Scientist: This site on MraZ, a transcriptional regulator from a Chloroflexota bacterium, mixes charged arginines and polar amides with greasy patches. How can a small helical binder satisfy them all?

The target is: MGINGLNSHIYPINGAVMYFFGSFDYSIDARGRISLPARYRAAFINGAVIKESPDSCLELYTINGFETETSTRLGEHVSNRQKAGRQIRRNFLAGAFEVDLDSQGRILIPPQLRKLLGDEKNIAVIGCGDYVELWPQSIWENELKKQENLDE

The starting 65-residue minibinder is: SREMERLVEKVAEIVVDVGARNAPEVAVQKTPELMAQGILNDGNIEEFTLMLIAEYRKLKKEKEQ

Backbone model:
Amino acid sequence: MGINGLNSHIYPINGAVMYFFGSFDYSIDARGRISLPARYRAAFINGAVIKESPDSCLELYTINGFETETSTRLGEHVSNRQKAGRQIRRNFLAGAFEVDLDSQGRILIPPQLRKLLGDEKNIAVIGCGDYVELWPQSIWENELKKQENLDE
Amino acid sequence: SREMERLVEKVAEIVVDVGARNAPEVAVQKTPELMAQGILNDGNIEEFTLMLIAEYRKLKKEKEQ
């Protein structure tokens, strides 16, 4: 047992702060805006970063969470002296966009990222601890089905 | 409501005072605290969060003058 486990909701596990739990269904509007769950909004009081995931979803980070993710991802195995390292940095950073909550608690999905959501209006908003995932609902339902089959 | 406005002003001042780097964590911690006290619930949490962010931005801008 770790002594730090007594305050796990205040202190991050492995350097990540655990803000986001649960799953929610929201709609993206014609202009590309989507509401966030009210309980998630305070974490984005200073803005957010949204980026493409290697999976079929978008990732939404707090500013501090993105800073941490960047440090972990790019500091672990990436050198600017090597072409491969520079390519990894460009791929990761060029696909990340700052967004803010508007006065109605919505974020505007950058046009560059909307293709990942397709034409589907129903979006699953998934809490993943220290970041949020946005999935087209139908794709998320298929992911849940795959996970259940694997656990059997 | 006036009670909601006062609550928001108090929380926003706390969140501004801890500095921009710490503001998200402190703001997030206030929500479950107030829900545990019965002050926030599913019926008013949306109003609270929108007002909090607006007030935080207002106060931060005032301090930068």
């Amino acid at each position: 047992m770790g002594i730090n486990g007594l305050n796990s909701h205040i202190y991050p596990i492995n350097g990540a702060v655990m803000y986001f739990f649960g799953s929610f269904d929201y709609s993206i509007d014609a202009r590309g805006r989507i509401s966030l769950p009210a309980r998630y909004r305070a974490a984005f009081i200073n803005g957010a970063v949204i980026k493409e995931s290697p999976d079929s979803c978008l990732e939404l980070y707090t500013i501090n969470g993105f800073e941490t993710e960047t440090s972990t991802r790019l500091g672990e195995h990436v050198s600017n002296r090597q072409k491969a390292g520079r390519q990894i940095r460009r791929n990761f950073l060029a696909g990340a966009f700052e967004v803010d909550l508007d006065s109605q608690g919505r974020i505007l999905i950058p046009p560059q990222l909307r293709k990942l959501l397709g034409d589907e209006k129903n979006i699953a908003v998934i809490g993943c601890g220290d970041y949020v995932e946005l999935w087209p609902q139908s794709i998320w339902e298929n992911e849940l089905k795959k996970q259940e089959n694997l656990d059997e | 409501s006036r009670e909601m406005e006062r609550l928001v002003e108090k929380v926003a001042e706390i969140v501004v005072d801890v500095g921009a780097r710490n503001a998200p964590e402190v703001a997030v911690q206030k929500t479950p605290e107030l829900m545990a006290q019965g002050i926030l619930n599913d019926g008013n949490i949306e109003e609270f969060t929108l007002m909090l962010i607006a007030e935080y931005r207002k106060l931060k801008k005032e301090k930068e003058q």

Colleague: It begins with helix 2 against the target's A42, A43 and I45, and helix 3 along the target's R41, I45 and N46. Every structure and verdict here is a computer prediction, with no measurement behind it.

Scientist: Each round mutates the best design so far. What does E46D do in the binder's helix 3?

Colleague: It outperforms the start in silico and is kept. The shorter acid gives up glutamate's salt bridge to the target's R41 and only grazes A38. Elsewhere, binder P24 and L52 gain packing, while D42 loses its salt bridge and Y56 its hydrogen bond. These trades don't readily explain the gain.

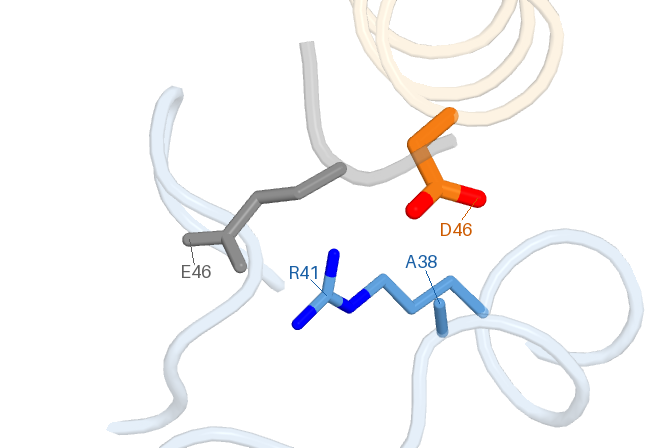
E46D near target A38 and R41, with the old side chain gray, the new one orange and target residues blue. Here and below, any dashes link polar atoms that lie close in one sampled model; the discussion ignores those that don't recur across predictions.

Scientist: And A27S, in helix 2?

Colleague: The calculation strongly disfavors it. Alanine rests against the target's I45, whereas serine yields no reliable docking. A hydroxyl may be costly to bury against that hydrocarbon.

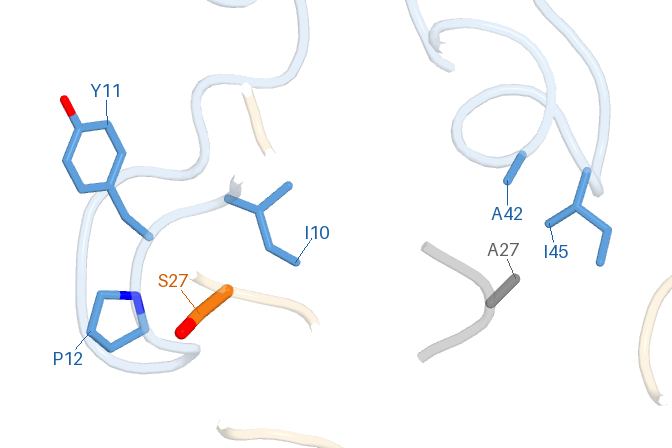
A27S overlaid on the earlier pose, near target A42 and I45.

Scientist: What about Q29M, in the same helix?

Colleague: It underperforms badly in silico. Glutamine lies against the target's I10, and with methionine the binder has no dependable placement. A greasy side chain might seem to suit isoleucine, so that contact offers no explanation.

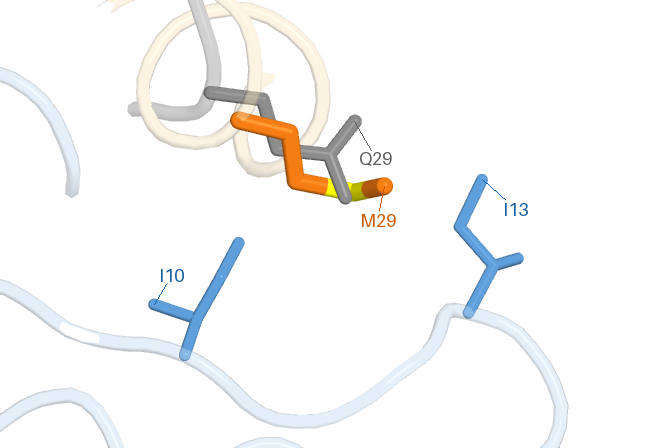
Q29M overlaid on the earlier pose, near target I10 and I13.

Scientist: How does reversing a helix 2 charge with E25K fare?

Colleague: It is predicted to destabilize the complex. Glutamate packs against the target's I13, while lysine merely brushes Y19. Binder Y56 regains its hydrogen bond, but P24 and L52 lose their new packing, which may outweigh it.

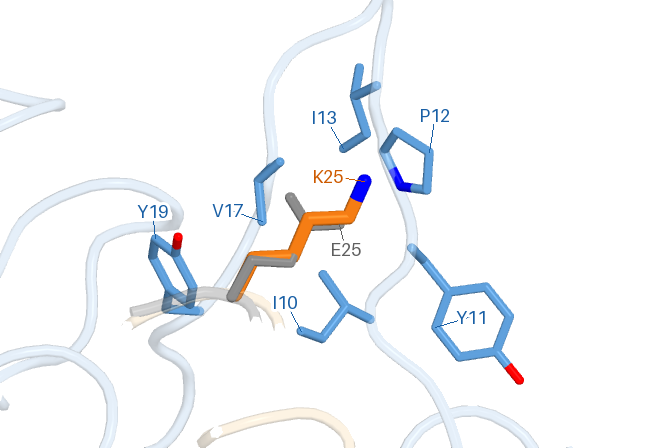
E25K with target I13 and Y19.

Scientist: Y56F removes a hydroxyl in helix 3. What follows?

Colleague: A large predicted destabilization. Tyrosine sits against the target's I45 and N46, and phenylalanine leaves the pose uncertain. The hydroxyl seems to matter, although it makes no hydrogen bond to N46 in the best design so far.

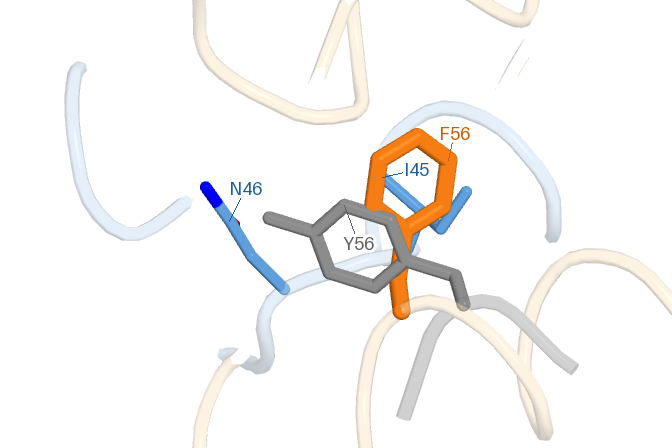
Y56F overlaid on the earlier pose, near target I45 and N46.

Scientist: What does V15E do in helix 1?

Colleague: It is heavily disfavored by the calculation. Valine only skims the target's I45, yet glutamate gives no trustworthy complex. A charge may be unwelcome there, or may disturb the binder's own packing.

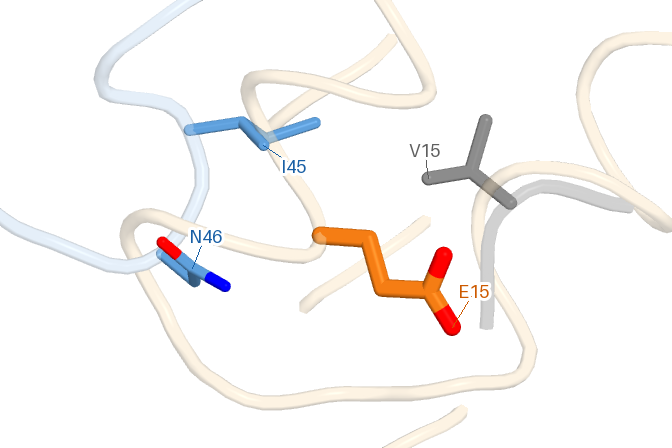
V15E overlaid on the earlier pose, near target I45 and N46.

Scientist: Back at binder position 25, what about E25H?

Colleague: Histidine underperforms by a wide margin in silico. Glutamate's contact with the target's I13 gives way to an unresolved binding mode, and the contacts don't reveal why.

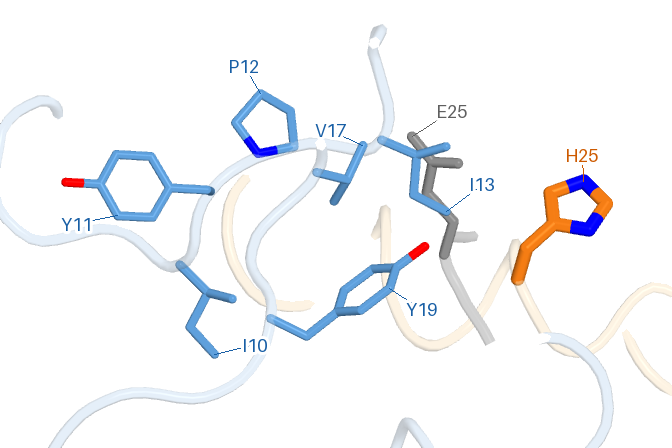
E25H with target P12, I13 and Y19.

Scientist: And T49S, in helix 3?

Colleague: The calculation favors it, so it joins E46D. Threonine packs against the target's R41 and A42; serine lies against A38 and R41 and hydrogen-bonds to R41. Binder D42 also recovers its salt bridge to target R39. Shedding the methyl may let the hydroxyl approach the arginine better.

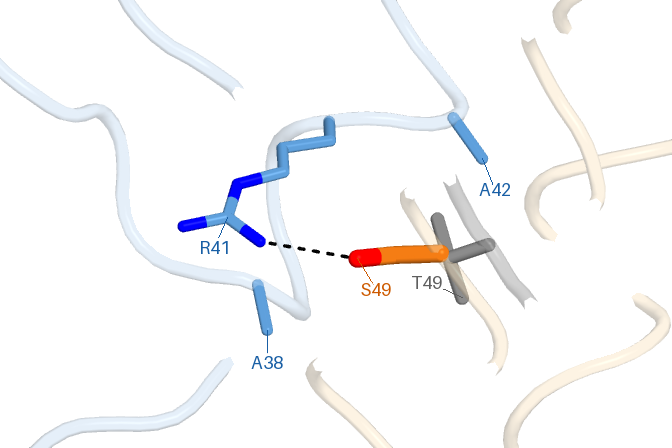
T49S with target A38, R41 and A42.

Scientist: How does A27N fare in helix 2?

Colleague: It is predicted to destabilize the complex severely. Alanine now lightly touches the target's A42 and I45, and asparagine finds no convincing pose. Taken with serine, that suggests the spot tolerates added size or polarity poorly.

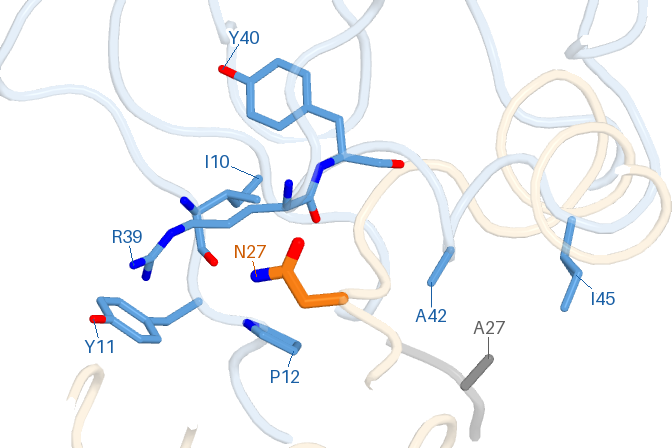
A27N overlaid on the earlier pose, near target A42 and I45.

Scientist: What happens with L50R in helix 3?

Colleague: It underperforms sharply in silico. Leucine packs against the target's R41 and Q104, while arginine leaves the docking in doubt. It replaces a hydrophobic contact and could also repel R41.

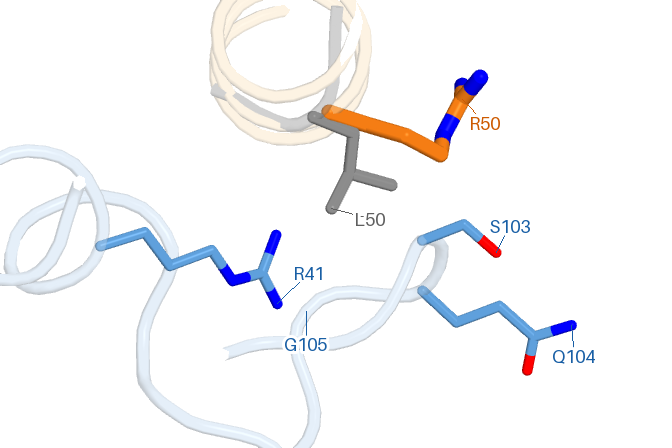
L50R overlaid on the earlier pose, near target R41 and Q104.

Scientist: And next door, S49A?

Colleague: Strongly disfavored by the calculation. Alanine cannot make serine's hydrogen bond to the target's R41, and no reliable pose emerges. Since threonine also trails serine, the position appears to want a hydroxyl with little bulk.

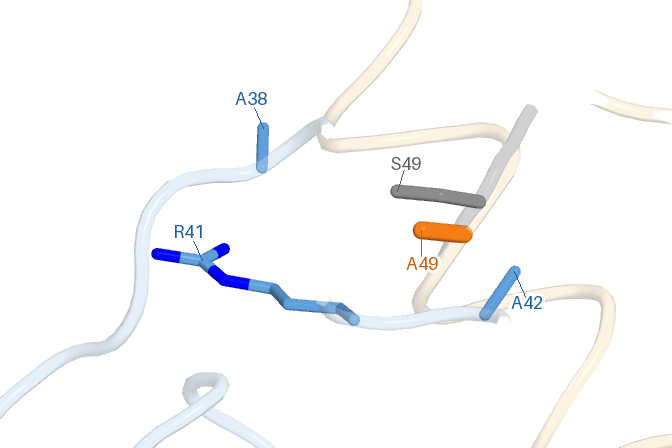
S49A with target A38, R41 and A42.

Scientist: What does Y56H do in helix 3?

Colleague: It is predicted to destabilize the complex greatly. Histidine still packs against the target's I45 and N46 and hydrogen-bonds to N46, as tyrosine now does. But the binder shifts, and its A20 and R21 lose backbone hydrogen bonds to target N46 and N64. Tyrosine's length and hydroxyl together may set the alignment.

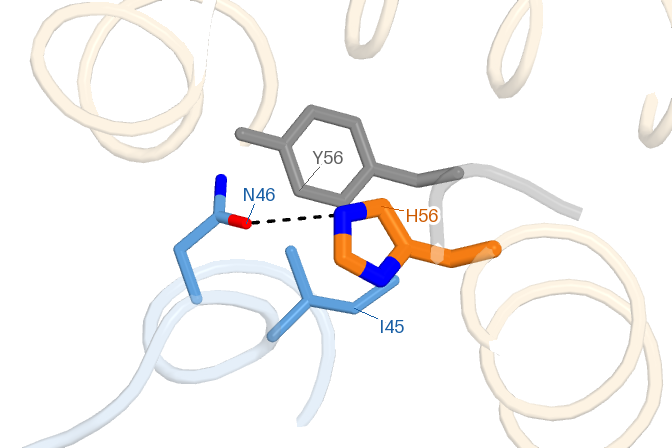
Y56H with target I45 and N46.

Scientist: R57K keeps the charge at the neighboring position. How does it do?

Colleague: It underperforms heavily in silico. Lysine preserves the hydrogen bond to the backbone of target L101, but the binder moves, and its P24 and V28 lose contact with target I45 and A42, respectively. Arginine's longer reach may supply that bond from a better position.

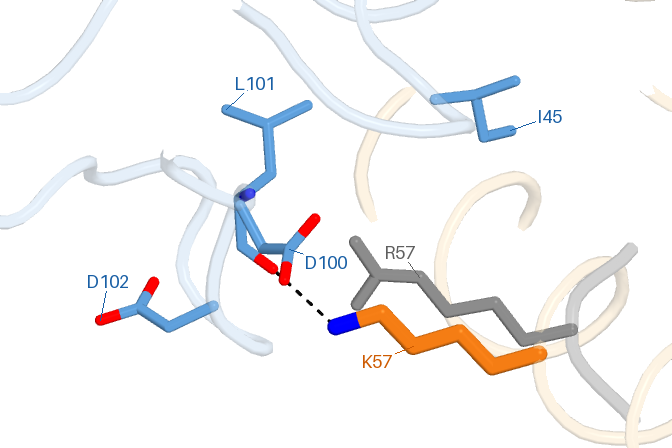
R57K with target D100, L101 and D102.

Scientist: What about V28I, in helix 2?

Colleague: The calculation sees essentially no difference, so valine stays. Isoleucine retains the target's A42 and A43 and also reaches Y19 and Y40. There seems to be room for the extra carbon, but no reward.

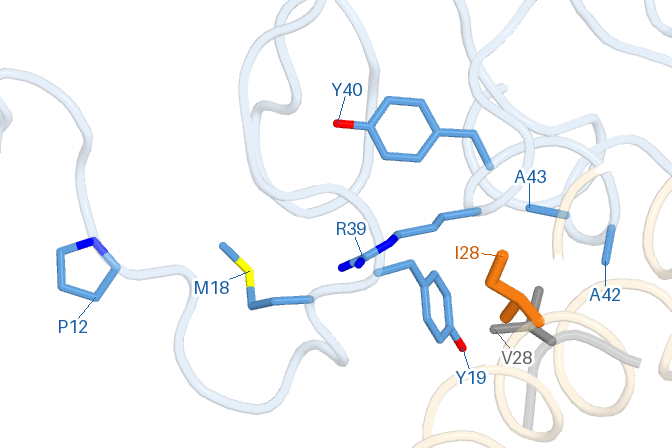
V28I with target Y19, Y40, A42 and A43.

Scientist: And P32A, a turn further along?

Colleague: It is predicted to stabilize the complex and is carried forward. Proline grazes the target's Y11 and P12, while alanine just reaches N4. Binder E25 gains packing against target P12, and V28 against I10, though some contacts with A38 and R39 go. Alanine restores a backbone NH, which may help helix 2 settle.

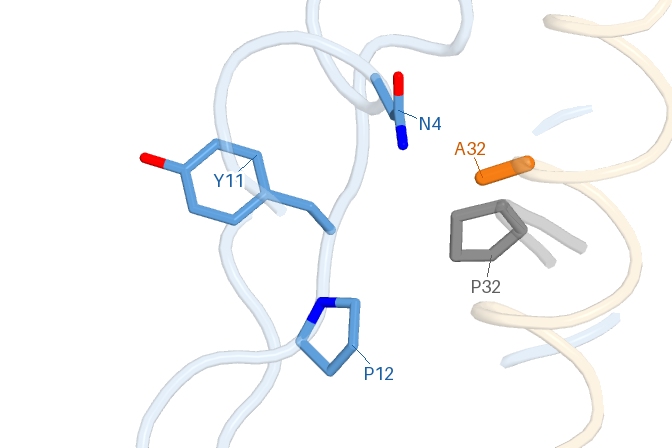
P32A with target N4, Y11 and P12.

Scientist: What comes of M35D, also in helix 2?

Colleague: It performs about equally in silico and isn't kept. Methionine has only glancing contact with the target's N7, S8 and R39, whereas aspartate forms a salt bridge with R39. The cost of stripping water from the charges may cancel the benefit.

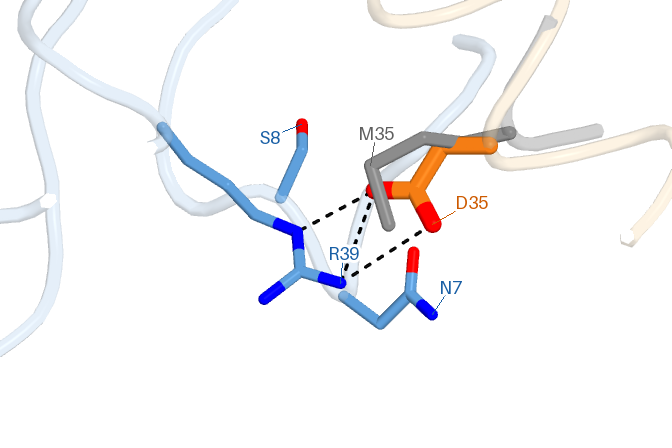
M35D with target N7, S8 and R39.

Scientist: How about E25F in that helix?

Colleague: Predicted stability is roughly unchanged, and glutamate remains. It packs against the target's P12 and A16, while phenylalanine contacts L6, P12 and V17. Tolerating phenylalanine but not lysine or histidine fits no simple size rule, and those were tried on an earlier design.

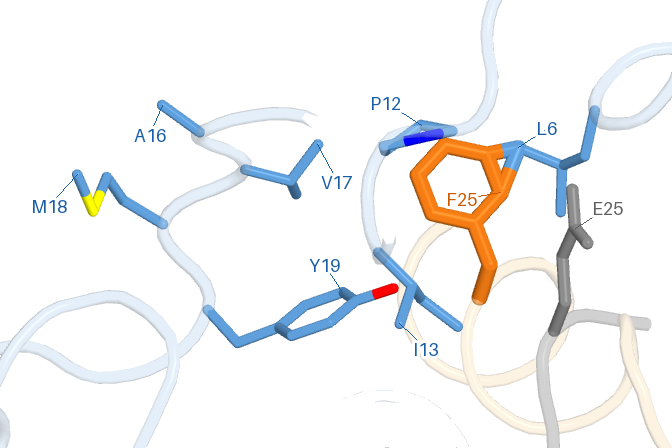
E25F with target L6, P12, A16 and V17.

Scientist: And L50Q, in helix 3?

Colleague: The calculation disfavors it by a large margin. Glutamine keeps leucine's contact with the target's Q104 but loses R41. The pose shifts, taking binder V28 off target I10 and M18. Glutamine is neutral, so missing hydrophobic packing may explain both this and L50R better than repulsion alone.

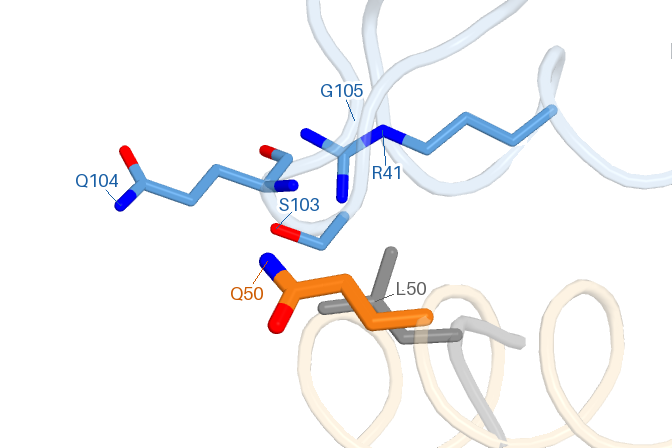
L50Q with target R41 and Q104.

Scientist: Which design comes out best overall?

Colleague: E46D+T49S+P32A, which far outperforms the start in silico and has a confidently predicted interface.

Its sequence is: SREMERLVEKVAEIVVDVGARNAPEVAVQKTAELMAQGILNDGNIDEFSLMLIAEYRKLKKEKEQ

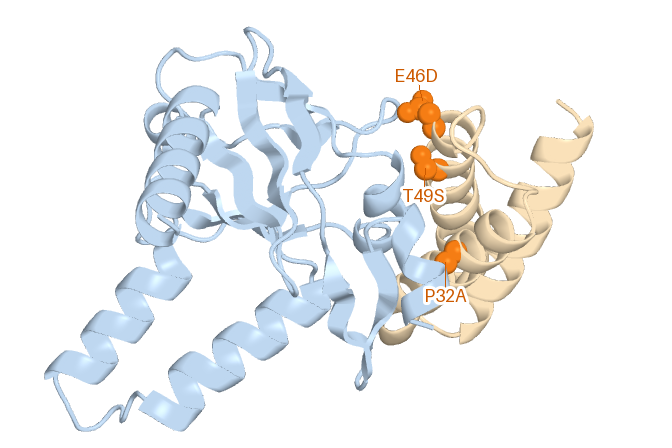
The final complex, with the target pale blue, the binder pale orange and the mutated side chains as orange spheres.

Scientist: So what does this target want from a binder?

Colleague: The predictions favor surrounding the target's R41 with a short acid at binder position 46, which forms a salt bridge in the final design, a small hydroxyl at 49, and hydrophobic L50 and I53. Binder D42 pairs with target R39. They also favor tyrosine at 56, against target I45 and N46, and arginine at 57, reaching the L101 backbone.

On helix 2, binder A20 and R21 make backbone hydrogen bonds, R21 pairs with target E67, and P24 and V28 supply nonpolar packing. Alanine is preferred at 27 and 32, and glutamine over methionine at 29.

The calculations advise against polar replacements at binder positions 27 and 50, an acid at 15, lysine or histidine at 25, and even seemingly conservative swaps at 56 and 57. Extra packing or another salt bridge need not improve predicted binding, and keeping a contact may count for little if the whole binder shifts.